Scientist: The target is a DUF1244 domain-containing protein: MTTNAPDALDQLDDAVAAEAFRRLVRHLRHRHDAQNIELMGLAGFCRNCLADWIRDAGFEGDKLAARELIHGMPMDEWKSTRQAPATEEQLARMEASIAKNRVE

The starting nanobody is: QVQLQESGGGLVQAGGSLRLSCAASGYTVSDNLNAWYRQAPGKEREFVAAIQEDGSTTYADSVKGRFTISRDNAKNTVYLQMNSLKPEDTAVYYCAAFIPRKYFAQAYWGQGTQVTVSS

Predicted starting complex, target first:
């Protein structure tokens, strides 16, 4: 195949992509030990990015509603029971990782 | 568009205090991670303090107990209260925000404000 071929991901059936996305979100809820700042440090995005993505794709709720949908609980509950204060190392890794992201 | 505007820098004698402000526009401070960094001449930029969206704070060891990061959500502004200042705190101080965007998280930086601590 040539490098000019359409990206096969664009042809993935919507129902298949939706099921996979829901599994991803549920897994990220389960793995609450992986802090959003750690995800940012690893790959330049986190659960909050996923919340923004569903809003851009058409989710009609506001930013808070989208974040609560992705996290699977009220955000006040998430911060009191799941979120830890960032360490200096996590912040440094996040900063370096975000610098690698494409500029929008 | 995201903009960060620092103010409050200046010259102060050792032991004194200053309060830096970072007026933010184009995003909501309380929804995002905001931070202060500083850069002294001939040195790399270093982390000073951060406040996460949940209000939790993180400080570099060199400033713990002396500096306090805070925010005013109604004014969309981030602050750095600097007490017991030392000559080694002399630097340009930068406000930063790390914002989840449509596709990727992005880092935004202010222009910086000079803080000079005389001994």
């Amino acid at each position: 195949m040539t490098t000019n071929a359409p990206d096969a991901l664009d042809q993935l059936d919507d129902a298949v992509a939706a099921e996979a996305f829901r599994r991803l979100v549920r897994h990220l809820r389960h793995r609450h030990d992986a802090q959003n700042i750690e995800l940012m440090g690893l790959a330049g995005f986190c659960r909050n990015c996923l919340a923004d993505w569903i809003r851009d794709a058409g989710f009609e709720g506001d930013k808070l509603a989208a974040r609560e949908l992705i996290h699977g609980m009220p955000m006040d509950e998430w911060k009191s029971t799941r979120q830890a204060p960032a360490t200096e190392e996590q912040l440094a890794r996040m900063e370096a990782s975000i610098a690698k992201n494409r500029v929008e | 568009q995201v903009q960060l505007q620092e103010s409050g820098g200046g010259l102060v004698q050792a032991g004194g205090s200053l309060r830096l402000s970072c007026a933010a526009s184009g995003y909501t401070v309380s929804d995002n991670l905001n931070a202060w960094y500083r850069q002294a001449p001939g040195k790399e930029r270093e982390f000073v303090a951060a406040i996460q969206e949940d209000g939790s704070t993180t400080y570099a060891d060199s400033v713990k107990g002396r500096f306090t990061i805070s925010r005013d959500n109604a004014k969309n502004t981030v602050y750095l209260q600097m007490n017991s200042l030392k000559p080694e705190d002399t630097a340009v101080y930068y406000c930063a925000a790390f914002i989840p965007r449509k596709y990727f998280a992005q880092a935004y930086w202010g222009q910086g404000t000079q803080v000079t601590v005389s001994s």

Colleague: All structures and binding outcomes here are computed predictions, not measurements.

Scientist: The first step is R101→K in the binder's CDR3, numbering sequentially along each chain. The arginine only grazes target D52, W53 and E104. What happens?

Colleague: Predicted affinity holds steady. Lysine grazes the same residues, so the two positive side chains seem interchangeable here. The starting design remains the parent sequence, which only an improvement replaces.

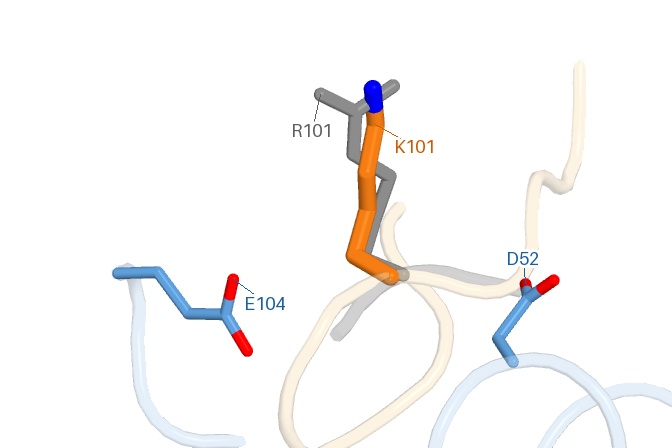
R101→K near target D52 and E104, with the old side chain gray, the new one orange and target residues blue. Each close-up shows one of several predicted models, with close polar atoms joined by dashes; the text goes by what most predictions agree on, which may be fewer bonds.

Scientist: P100, also in CDR3, rests against target N48 and C49. What does P100→K do?

Colleague: Predicted affinity falls. Lysine keeps those contacts and reaches target D52, but its charge sits near target R67. Repulsion between them may be the cost.

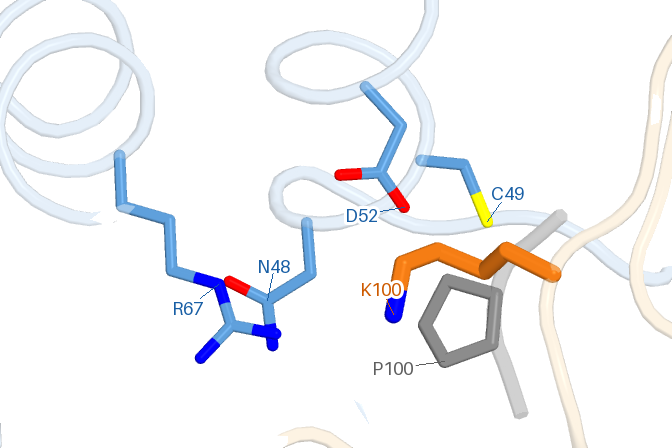
P100→K with target N48, C49, D52 and R67.

Scientist: And T58→I? This CDR2 threonine hydrogen-bonds to the backbone of target A86 and lies against A86, T87 and L91.

Colleague: It lowers predicted affinity. Isoleucine touches target A86 and E88 but loses T87 and L91. It also has no hydroxyl for the hydrogen bond, which probably matters.

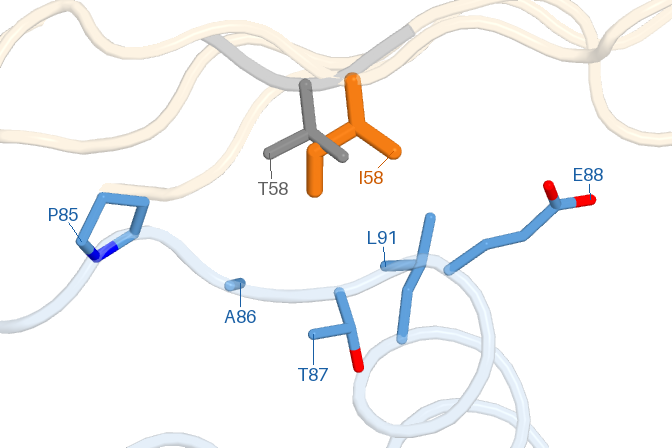
T58→I with target P85 through E88 and L91.

Scientist: How does T58→H fare, replacing that same link to target A86?

Colleague: Predicted affinity falls here too. The model cannot place this variant reliably, so its contacts are unknown. Perhaps the ring is too large for a site that suits threonine.

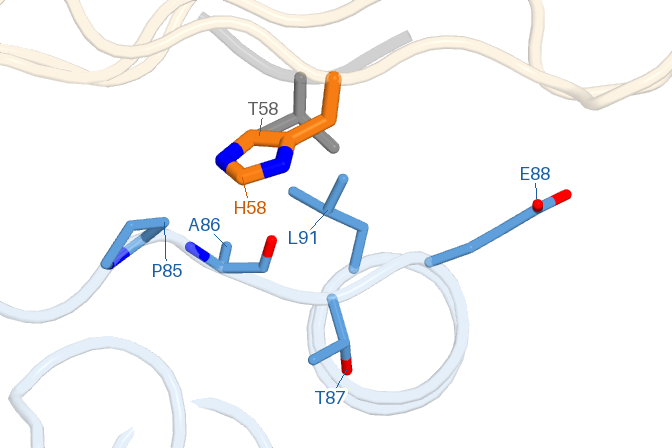
T58→H with target P85 through E88 and L91.

Scientist: Q52 in CDR2 hydrogen-bonds to the backbone of target A84 and touches A86. What about Q52→W?

Colleague: There is a fall in predicted affinity. Tryptophan meets target I37, A86 and L91, but the A84 bond goes. Binder L33 loses target L91, and binder D31 and Y37 lose hydrogen bonds. The bulky ring seems to gain its contacts at the expense of others.

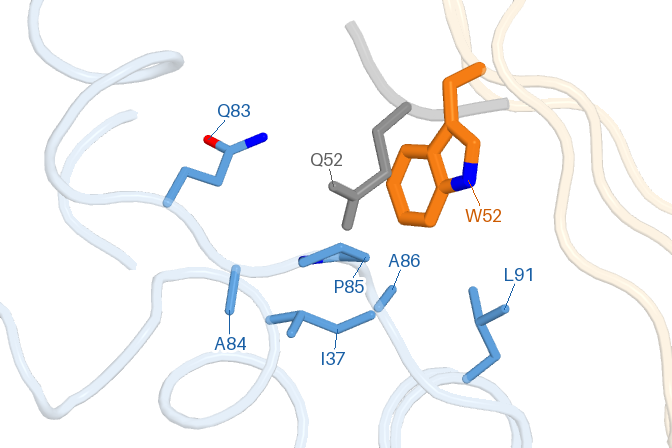
Q52→W with target I37, A84, A86 and L91.

Scientist: Next is Y103→W in CDR3, where the backbone hydrogen-bonds to target W53 and E104.

Colleague: Predicted affinity is about the same. The bond to W53 persists, while the one to E104 gives way to packing. Either aromatic residue appears acceptable.

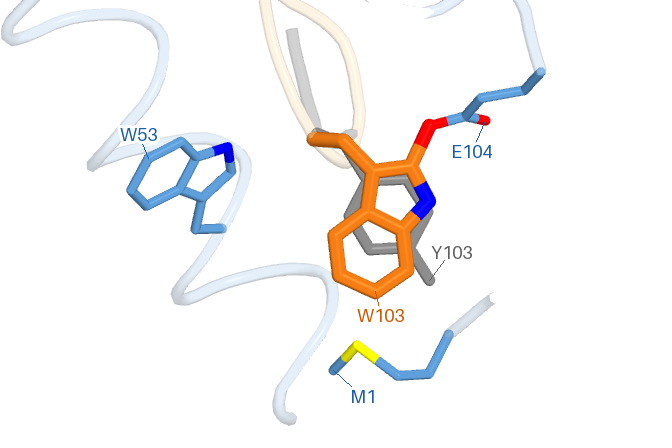
Y103→W with target M1, W53 and E104.

Scientist: Its neighbour K102 touches target D56 and makes a backbone hydrogen bond to target W53. What comes of K102→Y?

Colleague: Little changes in predicted affinity. Tyrosine keeps the backbone bond and drops the D56 contact, suggesting that this contact contributes little.

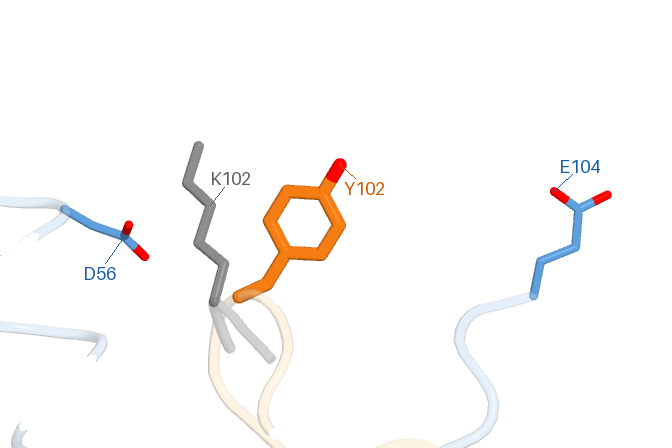
K102→Y with target D56 and E104.

Scientist: And K102→F, replacing the same lysine beside target W53 and D56?

Colleague: Again, predicted affinity stays level. Both contacts remain, and binder F104 picks up target V103. Position 102 probably works mainly through its backbone, whose bond survives both substitutions.

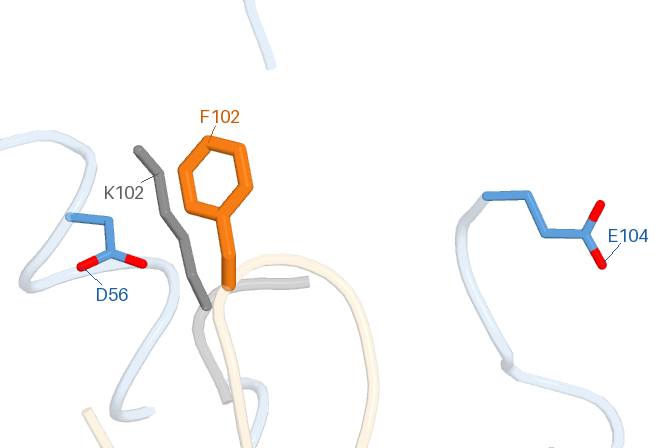
K102→F with target D56 and E104.

Scientist: Back at the proline that sits against target N48 and C49, what does P100→R give?

Colleague: Predicted affinity hardly moves. Arginine keeps those contacts and, like lysine, approaches the positive target R67. However, it also forms a salt bridge with target D52, and binder D31 forms one with R67. These may offset the repulsion.

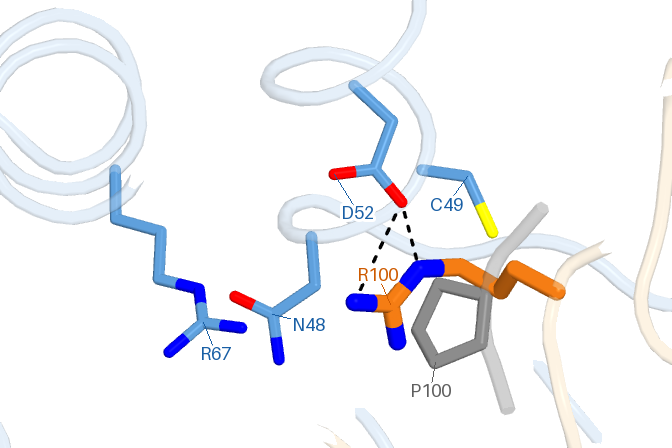
P100→R with target N48, C49, D52 and R67.

Scientist: L33 in CDR1 nestles against target L91 and M94. How about L33→D?

Colleague: Predicted affinity falls. Aspartate loses L91 and only brushes M94. A short, charged side chain is likely a poor partner for this hydrophobic face of a target helix, since it must shed water with no opposite charge to meet.

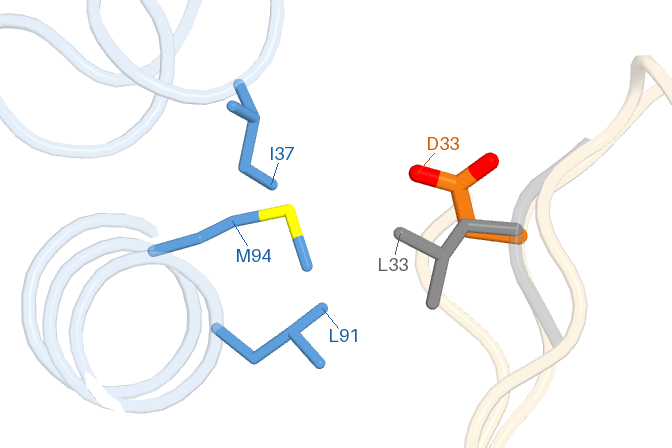
L33→D with target I37, L91 and M94.

Scientist: Q106 in CDR3 lightly touches target I98 and N101 through E104. What follows from Q106→E?

Colleague: The substitution leaves predicted affinity essentially unchanged. Glutamate skims only I98, and binder R101 gains a backbone hydrogen bond to target W53. The side chain seems too peripheral for its charge to matter much.

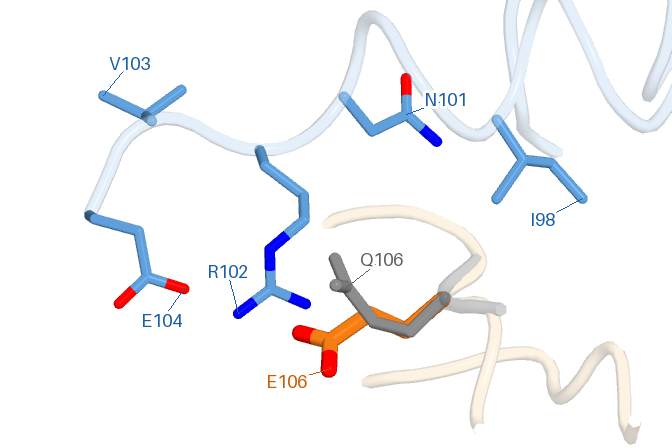
Q106→E with target I98 and N101 through E104.

Scientist: Then F98→R. This CDR3 ring lies across target M94, E95 and I98.

Colleague: That brings predicted affinity down, even though arginine still touches M94 and I98 and makes a salt bridge with E95. Binder R45 already pairs with E95, so another positive charge may not repay the loss of an aromatic ring on hydrophobic residues.

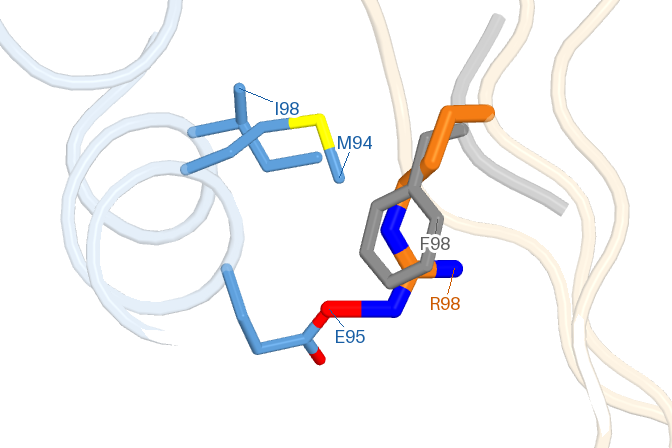
F98→R with target M94, E95 and I98.

Scientist: What about L33→G, at the leucine that contacts target L91 and M94?

Colleague: Predicted affinity falls sharply, and no trustworthy arrangement of the complex emerges. Taken with the aspartate result, this suggests that the position needs hydrophobic bulk. Glycine may also loosen the loop.

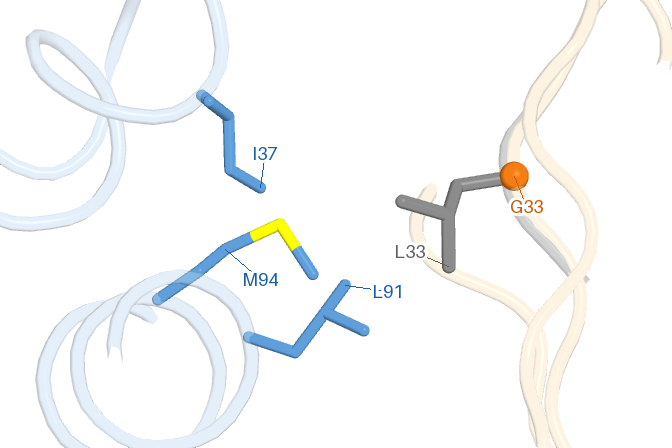
L33→G with target I37, L91 and M94.

Scientist: E53 in CDR2 makes only glancing contact with target N48 and Q83. What does E53→D do?

Colleague: Predicted affinity rises, and this variant becomes the parent sequence. Aspartate settles against target K79 and hydrogen-bonds to Q83. The charge is the same, so the shorter side chain probably places its carboxylate better.

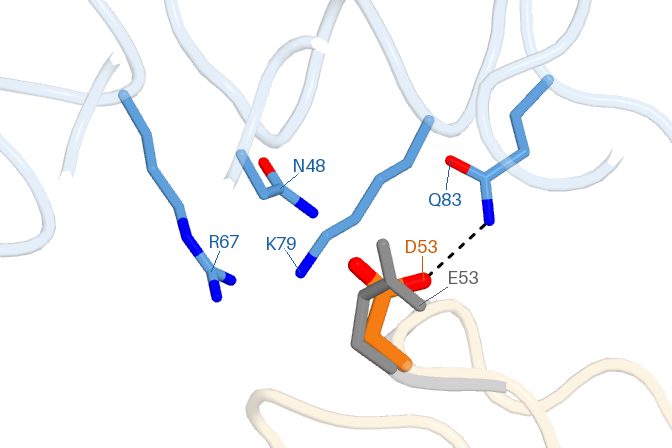
E53→D with target N48, R67, K79 and Q83.

Scientist: On that parent sequence, the next step is N32→Y in CDR1. The asparagine just brushes target R67.

Colleague: No real shift appears in predicted affinity, so N32 stays. Tyrosine hydrogen-bonds to target K63, which also gains a salt bridge with binder D31. Meanwhile binder P100 loses target N48, and binder K102 loses target D56. The gains and losses may cancel.

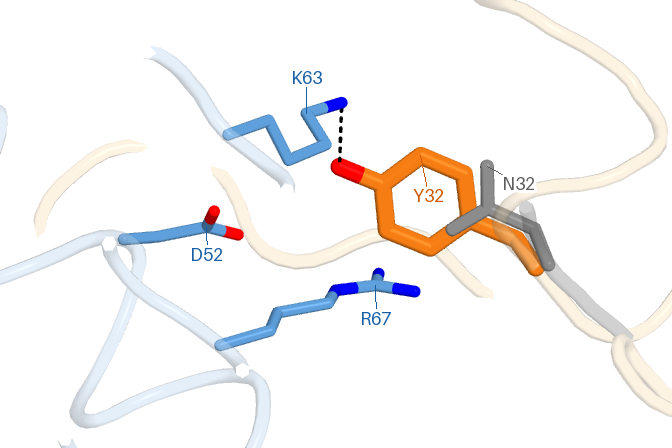
N32→Y with target D52, K63 and R67.

Scientist: A105 in CDR3 touches target M40 and I98, and its backbone hydrogen-bonds to target G44 and N101. How does A105→I fare?

Colleague: It raises predicted affinity and joins D53 in the parent sequence. Isoleucine preserves those interactions and adds packing against target G44, F45, C46 and C49. It apparently fills a largely hydrophobic pocket that alanine leaves partly empty.

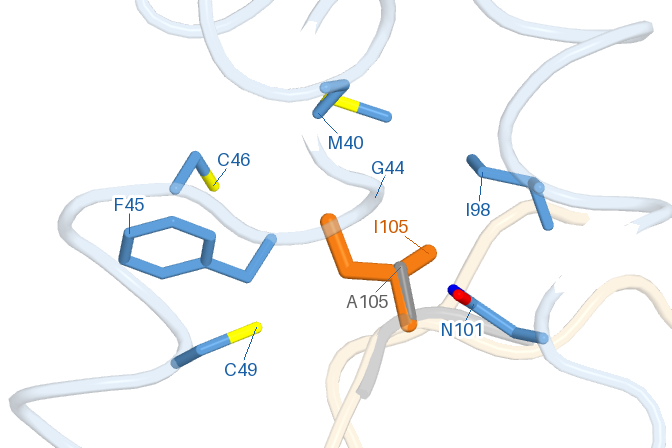
A105→I with target M40, G44, F45, C46, C49, I98 and N101.

Scientist: And D53→Y, at the aspartate that now meets target K79 and bonds to Q83?

Colleague: The fall in predicted affinity is steep, so D53 stays. Tyrosine hydrogen-bonds to target N36 and touches Q83, but gives up K79 and the Q83 bond. Binder Q52 also loses its hold on target A84 and A86. Removing the charge near K79 and crowding the loop could both contribute.

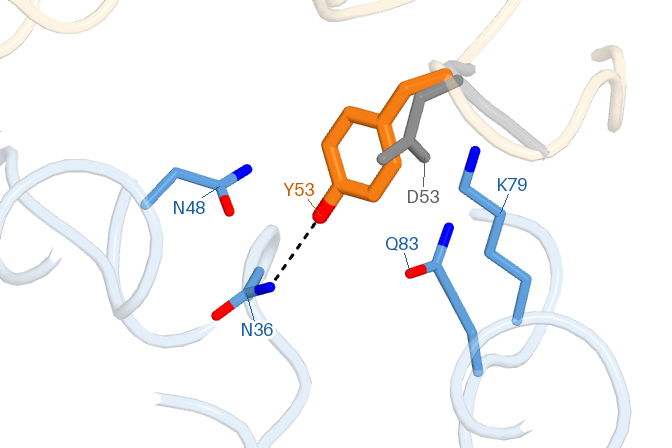
D53→Y with target N36, N48, K79 and Q83.

Scientist: S56 in the same loop leans on target P85. What happens with S56→D?

Colleague: Predicted affinity falls a long way. Aspartate still touches P85, while the hydrogen bond from binder Q52 moves from target A84 to A86, and CDR3 loses contacts with target V103 and C46. A charge beside proline may be unwelcome, but these shifts don't fully explain so large a loss.

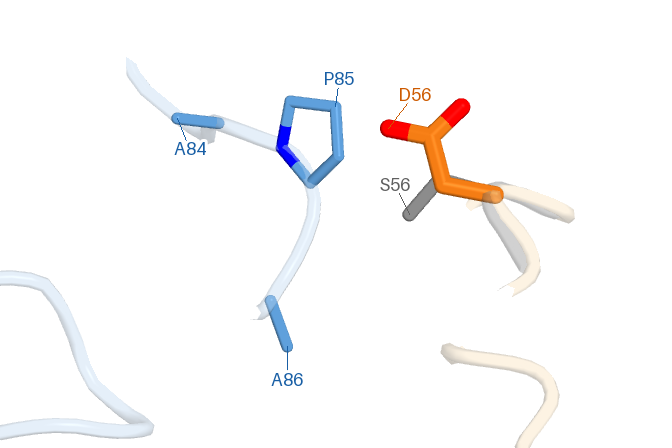
S56→D with target A84, P85 and A86.

Scientist: F104 in CDR3 currently rests on target N101 and V103. What about F104→G?

Colleague: Predicted affinity rises greatly, and the substitution is carried forward. Glycine only skims target G44, F45, C49, W53 and N101. Elsewhere, binder D31 gains a salt bridge to target K63, binder P100 reaches target D52, and the backbone of binder R101 bonds to target W53. Binder L33 loses target M94, however, and binder I105 loses target F45 and C46. Removing the ring may let the loop settle differently, though the contacts alone don't establish why the gain is so large.

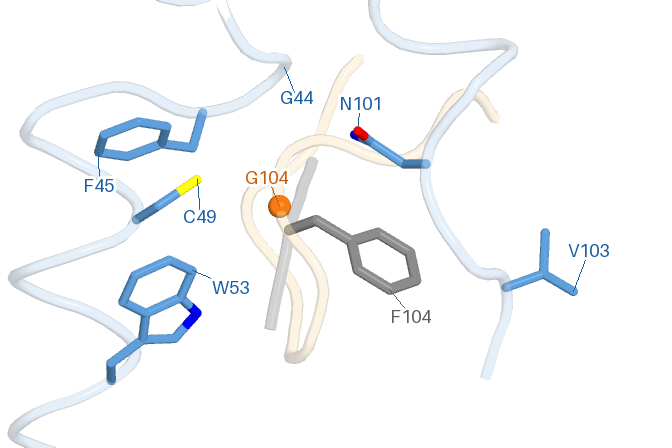
F104→G with target G44, F45, C49, W53, N101 and V103.

Scientist: Which design is best overall?

Colleague: The one carrying E53→D/F104→G/A105→I. Its predicted affinity is far above that of the start, and its interface is modelled with confidence. Its sequence is: QVQLQESGGGLVQAGGSLRLSCAASGYTVSDNLNAWYRQAPGKEREFVAAIQDDGSTTYADSVKGRFTISRDNAKNTVYLQMNSLKPEDTAVYYCAAFIPRKYGIQAYWGQGTQVTVSS

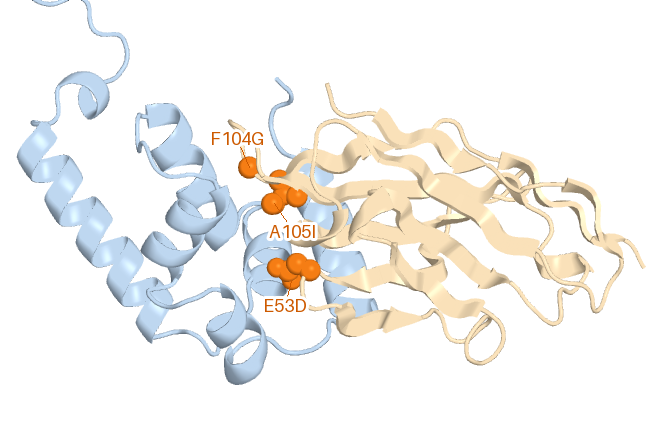
The whole final complex, with the target pale blue, the binder pale orange and the side chains that differ from the start as orange spheres.

Scientist: So what does this target want from a binder?

Colleague: The predictions favor hydrophobic cover for the target helix bearing L91, M94 and I98. Binder L33 and F98 supply it, along with F47 and A50, while R45 pairs with target E95, though these last three binder positions are untested.

In CDR2 they favor compact polar residues: Q52 and T58 to hydrogen-bond with the target backbone, D53 to meet target K79 and Q83, and a neutral S56. In CDR3 they favor glycine at 104 beside isoleucine at 105, which reaches target M40, C49 and I98. Binder positions 32, 101, 102, 103 and 106 tolerate the substitutions tried.

They disfavor large rings at binder positions 52 and 53, losing the threonine at 58, aspartate or glycine at 33, aspartate at 56, arginine at 98 and lysine at 100. A new salt bridge or hydrogen bond does not by itself ensure higher predicted affinity, so each should be weighed against what it displaces.